The nanobody covered a patch of the M22 glycoprotease peptidase from Thermotogaceae where an exposed strand ran beside a helix and the loop following it. The surface offered backbone hydrogen bonds along the strand, hydrophobic side chains in the middle and polar ones around the rim.

Target sequence: MKIFAIDTSTDTLVIAYSNEQNILTLNYRGVEKHASKIGPLVHEFLNMADVNKGSIDLFGCGVGPGSLTGLRIGIAFIQGMAHAFSKNVVAVTSSEVVAANFLYHQGEIVIVKKAREGYVYIACYKENTEMLKPSVMEFEKAKHFVQTLNNPIVVGDAKKLFEHIAQTAPDELEAIRGEVLLNKVFEKIKSKSILKPHELEPLYLQKSIAEMNFEKRKSKG

Starting binder sequence: DVQLVESGGGLVQAGGSLRLSCAASGFTFSSYSMYWGRQAPGKGREWVSGIFADPNATAYASSVKGRFTISRDNAKNTLYLQMNNLKPEDTALYYCAKPKEKELTNGGGFSGYYWGQGTQVTVSS

In silico complex, binder last:
């Protein structure tokens, strides 16, 4: 089975391909925005892999949490490719990809990312089980949640906020890794979590942020 | 005349390191993506790593990712492959490759590239 996947949720554009025998991954961390680079990089990547776009069986896409602008670019790109070749897609959360970097940790993996002031994006996993869906949470509430866990490791760009209450992971374990992204796509195929291209959308956390901003302004007034 | 000359191969113990170089001439080096491929005895040629004209874009086969680092020095027209933590499975003839055109169309395979003569890497257990 030939699978192509991307993740655009961070400053690093991640592209990956698998044909059962080989996995090829590409990372791009440049000064230019994903919009200007995704097309040329995918073209060159597929040429390197000697892959005809029509031979790809299924497309994977990171849906966040992360940069809304980056996610829209990546999702639109995958929708266009999959639609053009009448293929289906798989959505993968960026948090579950990061959690999979911790293969042998038997405790909780807590992914925390910066949100607006006073808030964090948070998700929690233990042994491939989702304990907390990716959510936006007030920092004190998120801190309390982490304090209830048995053996947490905290990872992500907001981990410093938690360093006094739980162990934090090195920055290397925060990465979206193309091979892990592909493995998550395979898992979604096995569980029959396959979507039509038009059903692919970013994770809903962005609406919660806007709603909380509005509510905070009203409560001050 | 496109010329690609690889060097830096040799015999090394497992766990060791080598740095391959590819001296390039006959084209505007900085304008092209550059690639490393390899061929093990009795096997077909496979891609190892690529570095694009924008050097912030790098690609790796999963078998070498985290152990090998591709880089380029455009002032010296030289492509490099730093190979660390070498394994017997890395034993192969290593080739430098340059695409024939800046914008390759799909389906060219290995014939869409100029290839060097290769440098032998042998990793003993």
């Amino acid at each position: 089975m030939k699978i192509f996947a991307i993740d655009t949720s961070t400053d690093t554009l991640v592209i990956a391909y698998s044909n059962e025998q080989n996995i090829l991954t590409l990372n791009y961390r440049g000064v230019e925005k994903h919009a200007s680079k995704i097309g040329p990089l995918v073209h060159e990547f597929l040429n390197m892999a000697d892959v005809n776009k029509g031979s790809i069986d299924l497309f994977g896409c990171g849906v966040g949490p992360g940069s809304l602008t980056g996610l829209r670019i990546g999702i639109a790109f995958i929708q266009g490719m999959a639609h053009a070749f009448s293929k289906n897609v798989v959505a993968v959360t960026s948090s579950e990809v990061v959690a999979a970097n911790f293969l042998y940790h038997q405790g909780e993996i807590v992914i925390v990312k910066k949100a607006r002031e006073g808030y964090v994006y948070i998700a929690c996993y233990k042994e491939n089980t989702e304990m907390l869906k990716p959510s936006v949470m007030e920092f004190e509430k998120a801190k309390h949640f982490v304090q209830t866990l048995n053996n947490p490791i905290v990872v992500g760009d907001a981990k410093k906020l938690f360093e006094h209450i739980a162990q934090t992971a090195p920055d290397e374990l925060e990465a979206i890794r193309g091979e892990v992204l592909l493995n998550k796509v395979f898992e979604k195929i096995k569980s029959k979590s396959i979507l039509k291209p038009h059903e692919l959308e970013p994770l809903y956390l962005q609406k919660s942020i806007a709603e909380m901003n509005f509510e905070k302004r009203k409560s001050k007034g | 005349d496109v010329q690609l000359v690889e060097s830096g191969g040799g015999l090394v113990q497992a766990g060791g390191s080598l740095r391959l170089s590819c001296a390039a001439s006959g084209f505007t080096f900085s304008s092209y993506s550059m690639y490393w491929g390899r061929q093990a005895p009795g096997k077909g040629r496979e891609w190892v790593s690529g570095i694009f004209a924008d050097p912030n874009a790098t690609a790796y086969a999963s078998s070498v990712k985290g152990r090998f680092t591709i880089s380029r020095d455009n002032a010296k027209n030289t492509l490099y492959l730093q190979m660390n933590n070498l394994k017997p499975e890395d034993t192969a003839l290593y080739y430098c490759a340059k695409p024939k055109e800046k914008e390759l169309t799909n389906g060219g395979g290995f014939s869409g590239y100029y290839w060097g003569q290769g440098t032998q890497v042998t990793v003993s257990s």

Every structure and binding change here came from computational prediction rather than measurement. Numbering runs sequentially along each chain and follows no antibody scheme.

At the start, binder T58, Y60 and S62 paired backbone to backbone with the target strand. Binder Y35, W47 and A59 gathered around target M48, while binder F52 lay against target L26, L41 and E44. Each mutant changed the best binder so far, called the parent sequence.

## Mutant 1: A53->T, P99->L, N106->D

Binder A53 and P99 had no lasting contacts, and N106 in CDR3 grazed target N47 and V51 through K53. The variant was predicted to engage the target more strongly than the parent sequence did, and replaced it. None of the new residues made steady contact, and binder L104 lost its backbone hydrogen bonds to target H43 and N47, so the contacts left the gain unexplained.

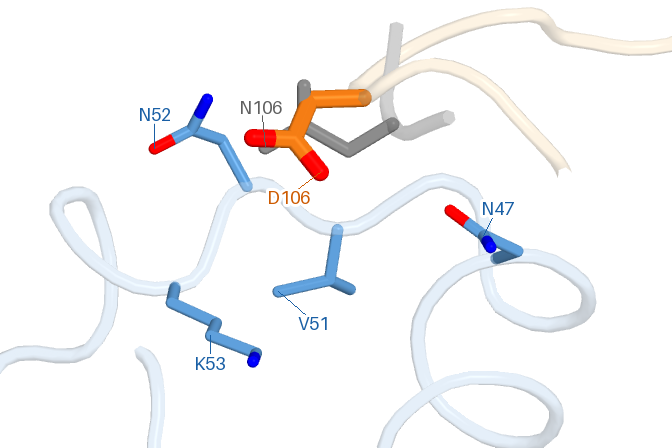
N106->D is shown with the old side chain gray, the new one orange, and target N47, V51, N52 and K53 blue. Throughout, dashed lines are the polar contacts of just the one model drawn; the description keeps to bonds found in a majority of the models.

## Mutant 2: S33->G, T105->L, S111->P

Binder S33 in CDR1 hydrogen-bonded to target E44, while T105 and S111 in CDR3 had no steady partners. The binder bearing these changes was modelled to stick far worse than the parent sequence. No reliable complex emerged, so the lost serine hydroxyl could not be singled out as the cause.

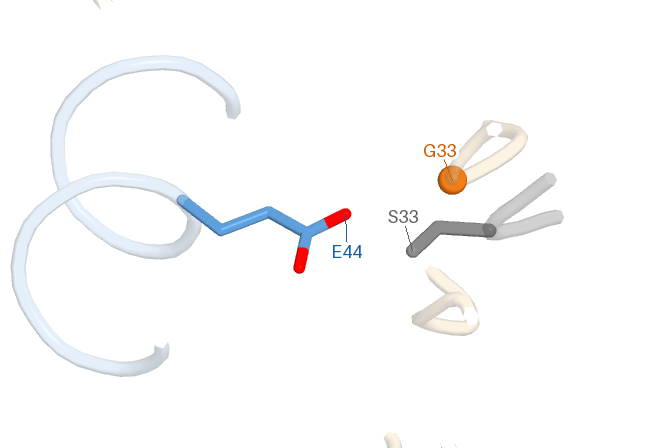
S33->G is shown beside target E44.

## Mutant 3: K102->P, T105->L, Y113->H

Of these CDR3 residues, only Y113 reached the target, brushing its N47 and M48. With the changes made, predicted recognition continued about unaltered, and the parent sequence stayed. Binder L105 settled against target H43 and N47, while binder P102 and H113 made glancing contacts. Binder L104 lost its packing on target N47, so one leucine may simply have stood in for another.

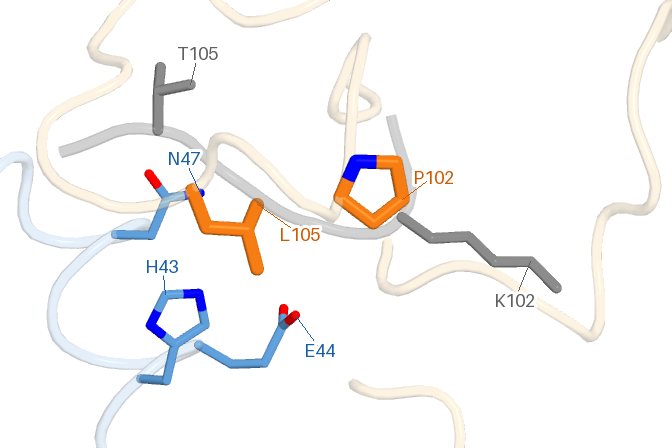
T105->L and K102->P are shown near target H43, E44 and N47.

## Mutant 4: S33->Y, A59->N, G108->H

Binder S33 bonded to target E44, A59 in CDR2 rested on target L26 and M48, and G108 skimmed target D50. After these changes, the complex was expected to form far less readily, and its geometry was uncertain. A polar amide at 59 may have suited its hydrophobic neighbours poorly, though either added ring could also have crowded the interface.

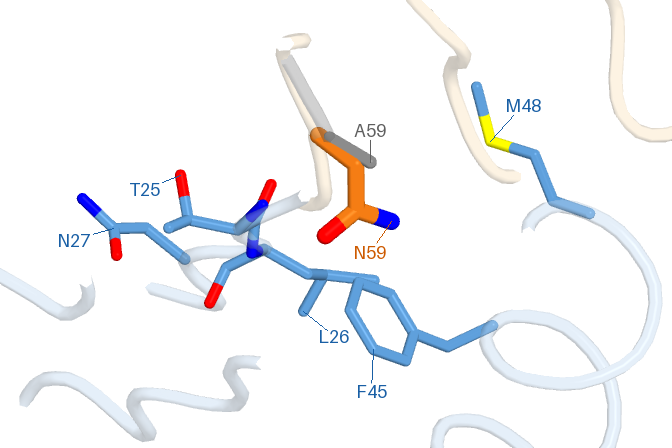
A59->N is overlaid on the earlier pose, near target L26, F45 and M48.

## Mutant 5: T105->L, S111->P, Y113->H

Binder T105 and S111 lacked steady contacts, and Y113 lightly touched target N47 and M48. This variant was predicted to engage the target more strongly and became the parent sequence. Binder H113 hydrogen-bonded to target D50, while binder A59 gained packing on target F45, and binder L99 on target N47.

Neither L105 nor P111 held the target. Mutant 3 had shared the leucine and histidine but placed its proline at 102, suggesting that the proline's position shaped how CDR3 presented H113.

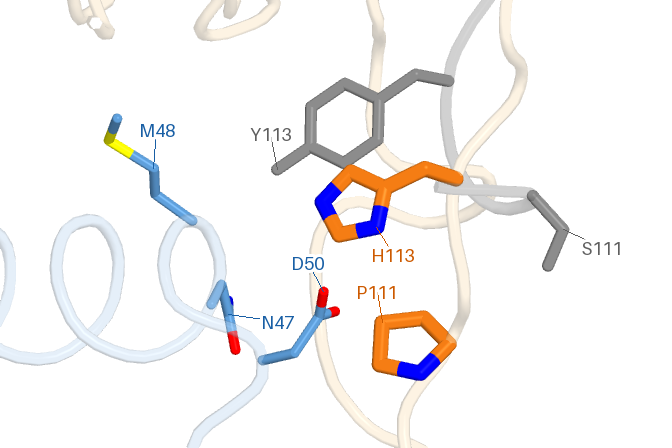
Y113->H and S111->P are shown with target N47, M48 and D50.

## Mutant 6: T53->A, L99->P, H113->Y

These changes restored starting residues where binder T53 grazed target E44, L99 leaned on target N47 and H113 bonded to target D50. The resulting binder was computed to stick far worse than the parent sequence. Its A53 and P99 made no steady contact, and Y113 only brushed the helix. Some backbone hydrogen bonds returned elsewhere, but they apparently could not offset these losses and the lost packing on target F45.

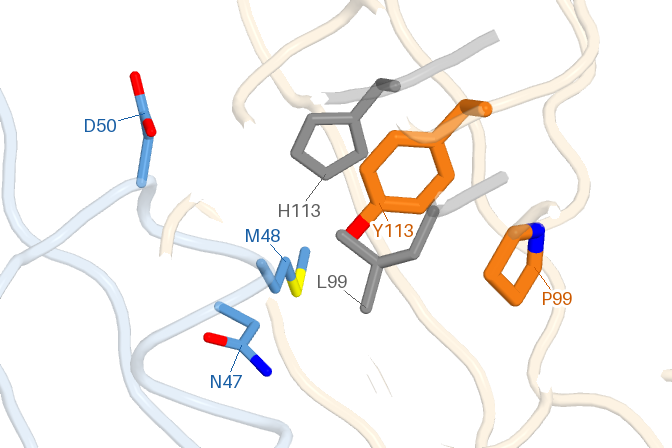
H113->Y and L99->P are shown with target N47, M48 and D50.

## Mutant 7: L99->P, E103->G, H113->Y

Binder L99 and H113 held target N47 and D50 respectively, while binder E103 just reached target H43. Predicted recognition deteriorated sharply with these changes, leaving no dependable placement. The reversions shared with mutant 6 suggested that L99, H113 or both mattered.

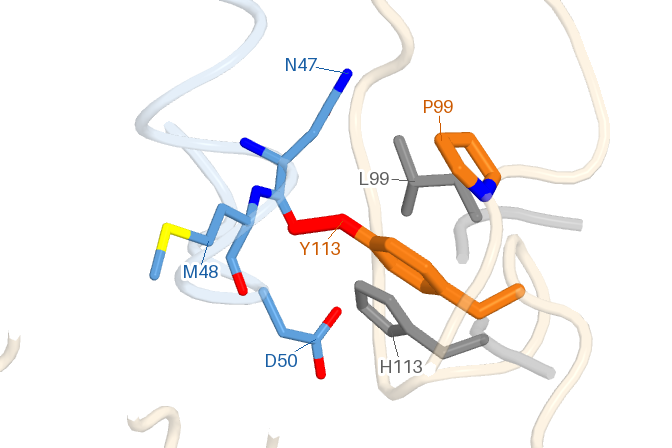
H113->Y and L99->P appear beside target N47, M48 and D50.

## Mutant 8: K102->P, L104->D, F110->P

In CDR3, K102 had no steady partner, L104 grazed target N47, and F110 lay against target N47 and D50. Once these were changed, the complex was expected to form less readily, so the parent sequence was kept. None of the replacements held the target, and binder A59 lost target M48, although binder W47 and F52 gained packing. A loosened CDR3 was a plausible cause.

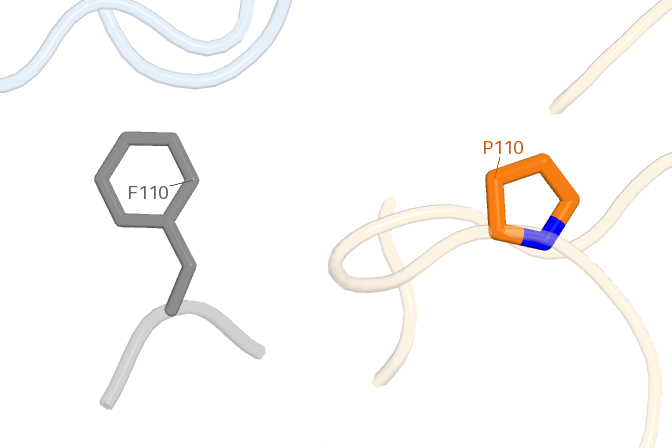
F110->P is shown with the old binder laid onto the new pose and no target residue close enough to draw.

## Mutant 9: Y35->I, L99->Q, K102->E

Binder Y35 pressed on target M48 and L99 on target N47, while K102 lacked a partner. The variant was predicted to engage the target less strongly than the parent sequence did. Binder I35 and Q99 kept those contacts, E102 hydrogen-bonded to target H43, and K100 formed a salt bridge with target D50. Exposed polar bonds often add little, and perhaps did not repay the rearranged packing, in which binder A59 left target M48.

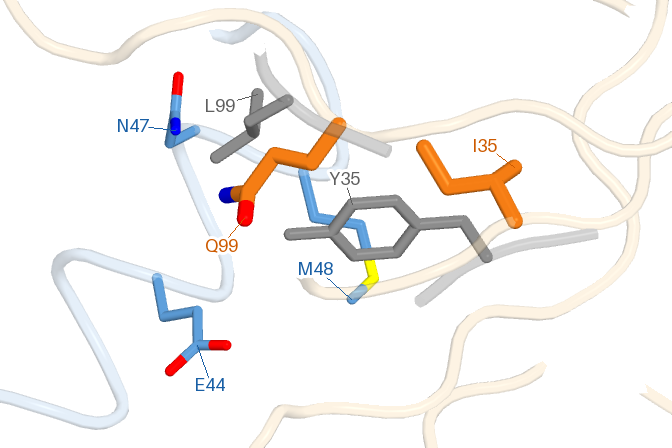
Y35->I and L99->Q are shown with target E44, N47 and M48.

## Mutant 10: P55->G, N56->D, F110->G

Binder P55 made no lasting contact, N56 rested on target Y28, and F110 covered target N47 and D50. The binder bearing these changes was modelled to stick far worse and could not be placed reliably. The glycines may have made CDR2 and CDR3 too flexible.

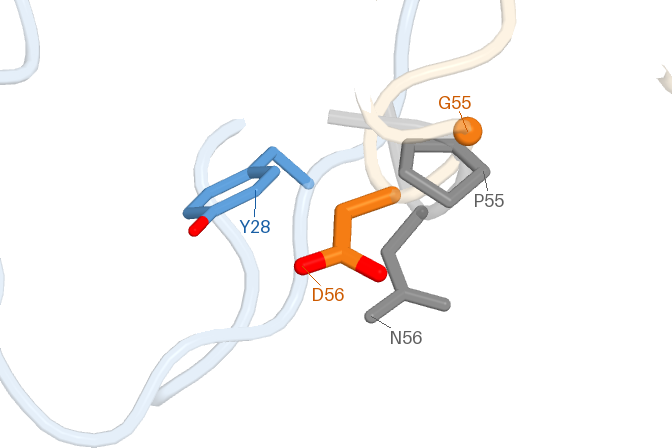
N56->D and P55->G are overlaid on the earlier pose, beside target Y28.

## Mutant 11: Y35->L, A57->R, G108->Q

Binder Y35 met target M48 and A57 met target Y28, whereas G108 had no steady contact. Computed recognition deteriorated greatly with these changes. No trustworthy pose resulted, but the long arginine might have overfilled the alanine's space, or the aromatic ring at 35 might have been missed.

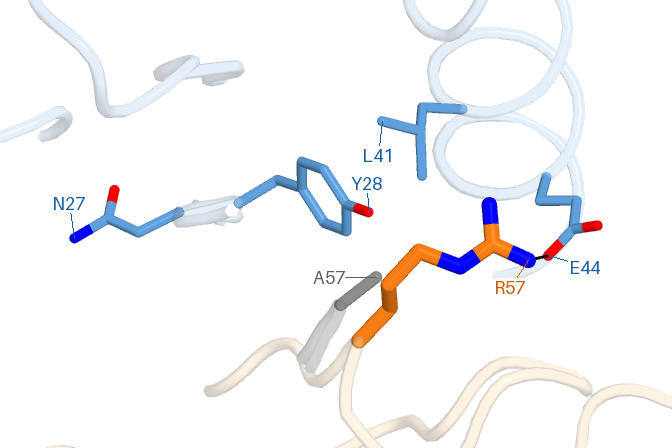
A57->R is shown with target N27, Y28, L41 and E44.

## Mutant 12: S33->K, F52->V, D54->F

Binder S33 and D54 hydrogen-bonded to target E44 and Y28 respectively, and binder F52 spanned target L26, L41, E44 and F45. With all three replaced, the complex was expected to form far less readily. Its arrangement was unresolved, but valine was probably too short to bridge strand and helix, and phenylalanine could not supply the aspartate's hydrogen bond.

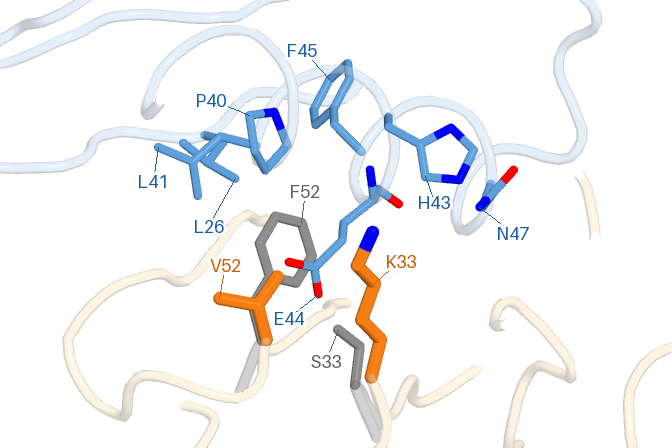
F52->V and S33->K are overlaid on the earlier pose, near target L26, L41, E44 and F45.

## Mutant 13: Y35->F, G50->Y, A59->M

Binder Y35 and A59 packed against target M48, which binder G50 just touched, and A59 also met target L26 and F45. The variant was predicted to engage the target far less strongly than the parent sequence did, and found no convincing position. Added bulk at 50 and 59 may have filled the space that target M48 needed.

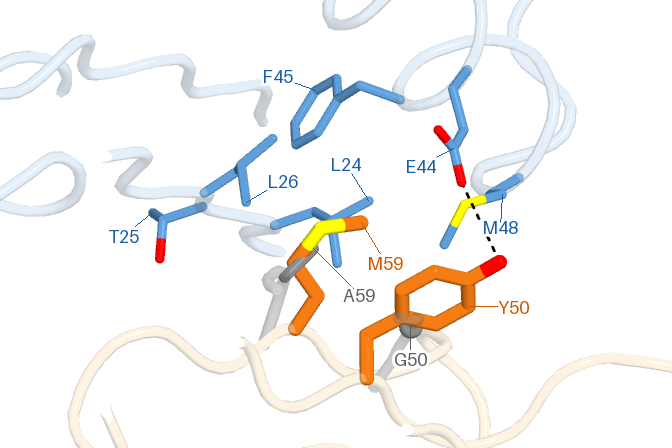
A59->M and G50->Y are shown with target L24, L26, F45 and M48.

## Mutant 14: S33->T, Y35->E, L104->I

Binder S33 bonded to target E44, Y35 lay on target M48, and L104 skimmed target N47. The changed binder was computed to stick far worse than the parent sequence, with no well-defined complex. A carboxylate beside the hydrophobic methionine was a likely burden, though it was not tested alone.

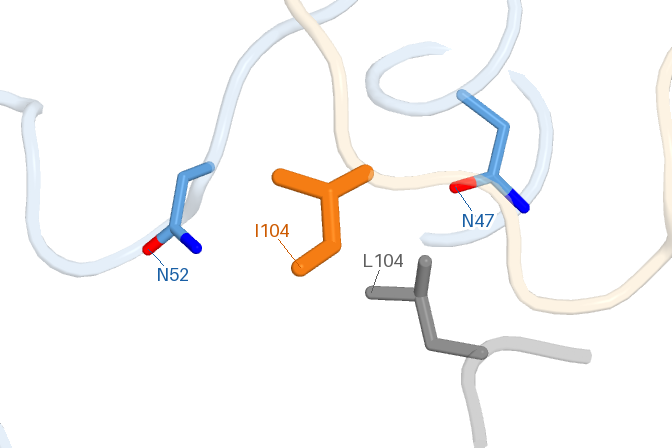
L104->I is overlaid on the earlier pose, near target N47 and N52.

## Mutant 15: S33->G, K100->R, F110->P

Binder S33 bonded to target E44, K100 had no steady partner, and F110 rested on target N47 and D50. With these changes, predicted recognition improved, and the mutant became the parent sequence. Binder P110 fitted against target D50, V51 and N52, while R100 stayed unengaged. Binder G33 only grazed target E44, which now bonded to the backbone of binder T53. Binder F52 gained target M48, and binder A59 gained target L24.

G33 and P110 had each appeared in a poorer mutant, so their effects probably depended on the surrounding sequence.

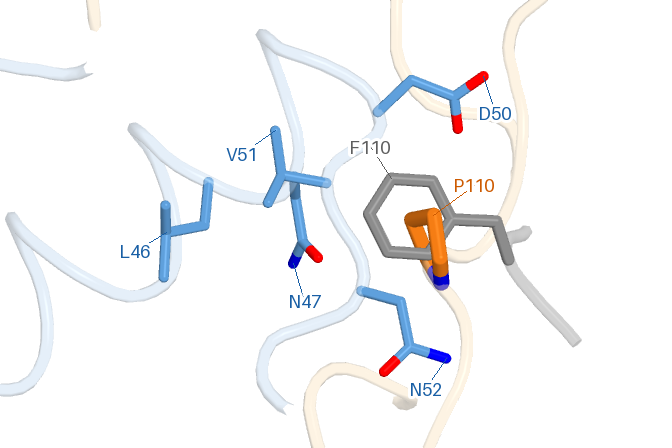
F110->P is shown with target N47, D50, V51 and N52.

## What the predictions favored

Mutant 15 was the best design overall, with predicted binding far better than at the start.

Final binder sequence: DVQLVESGGGLVQAGGSLRLSCAASGFTFSSYGMYWGRQAPGKGREWVSGIFTDPNATAYASSVKGRFTISRDNAKNTLYLQMNNLKPEDTALYYCAKLREKELLDGGGPPGHYWGQGTQVTVSS

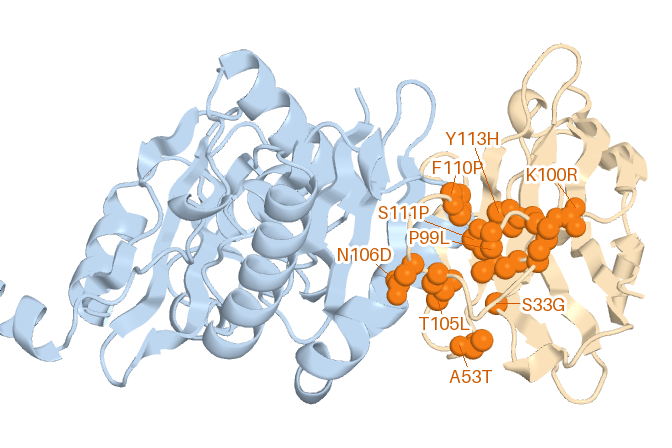
The final complex shows the target in pale blue and the binder in pale orange, with side chains that differ from the start as orange spheres.

The predictions favored a binder that paired its backbone at Y60 and S62 with the target strand and enclosed target M48 with aromatic Y35, W47 and F52 and a small, nonpolar A59. At the rim, binder D54 and K65 complemented the charges of target K37 and E179. In CDR3, the favored combination was a hydrophobic L99, prolines at 110 and 111, and a hydrogen-bonding H113, together covering the helix end and loop from target N47 to N52.

They disfavored mutants with bulk at binder positions 50, 57 or 59, anything larger than serine at 33, replacements for Y35 or F52, paired glycines at 55 and 110, or a return to P99 and Y113. Because changes always came in groups, these preferences applied more firmly to combinations than to single residues.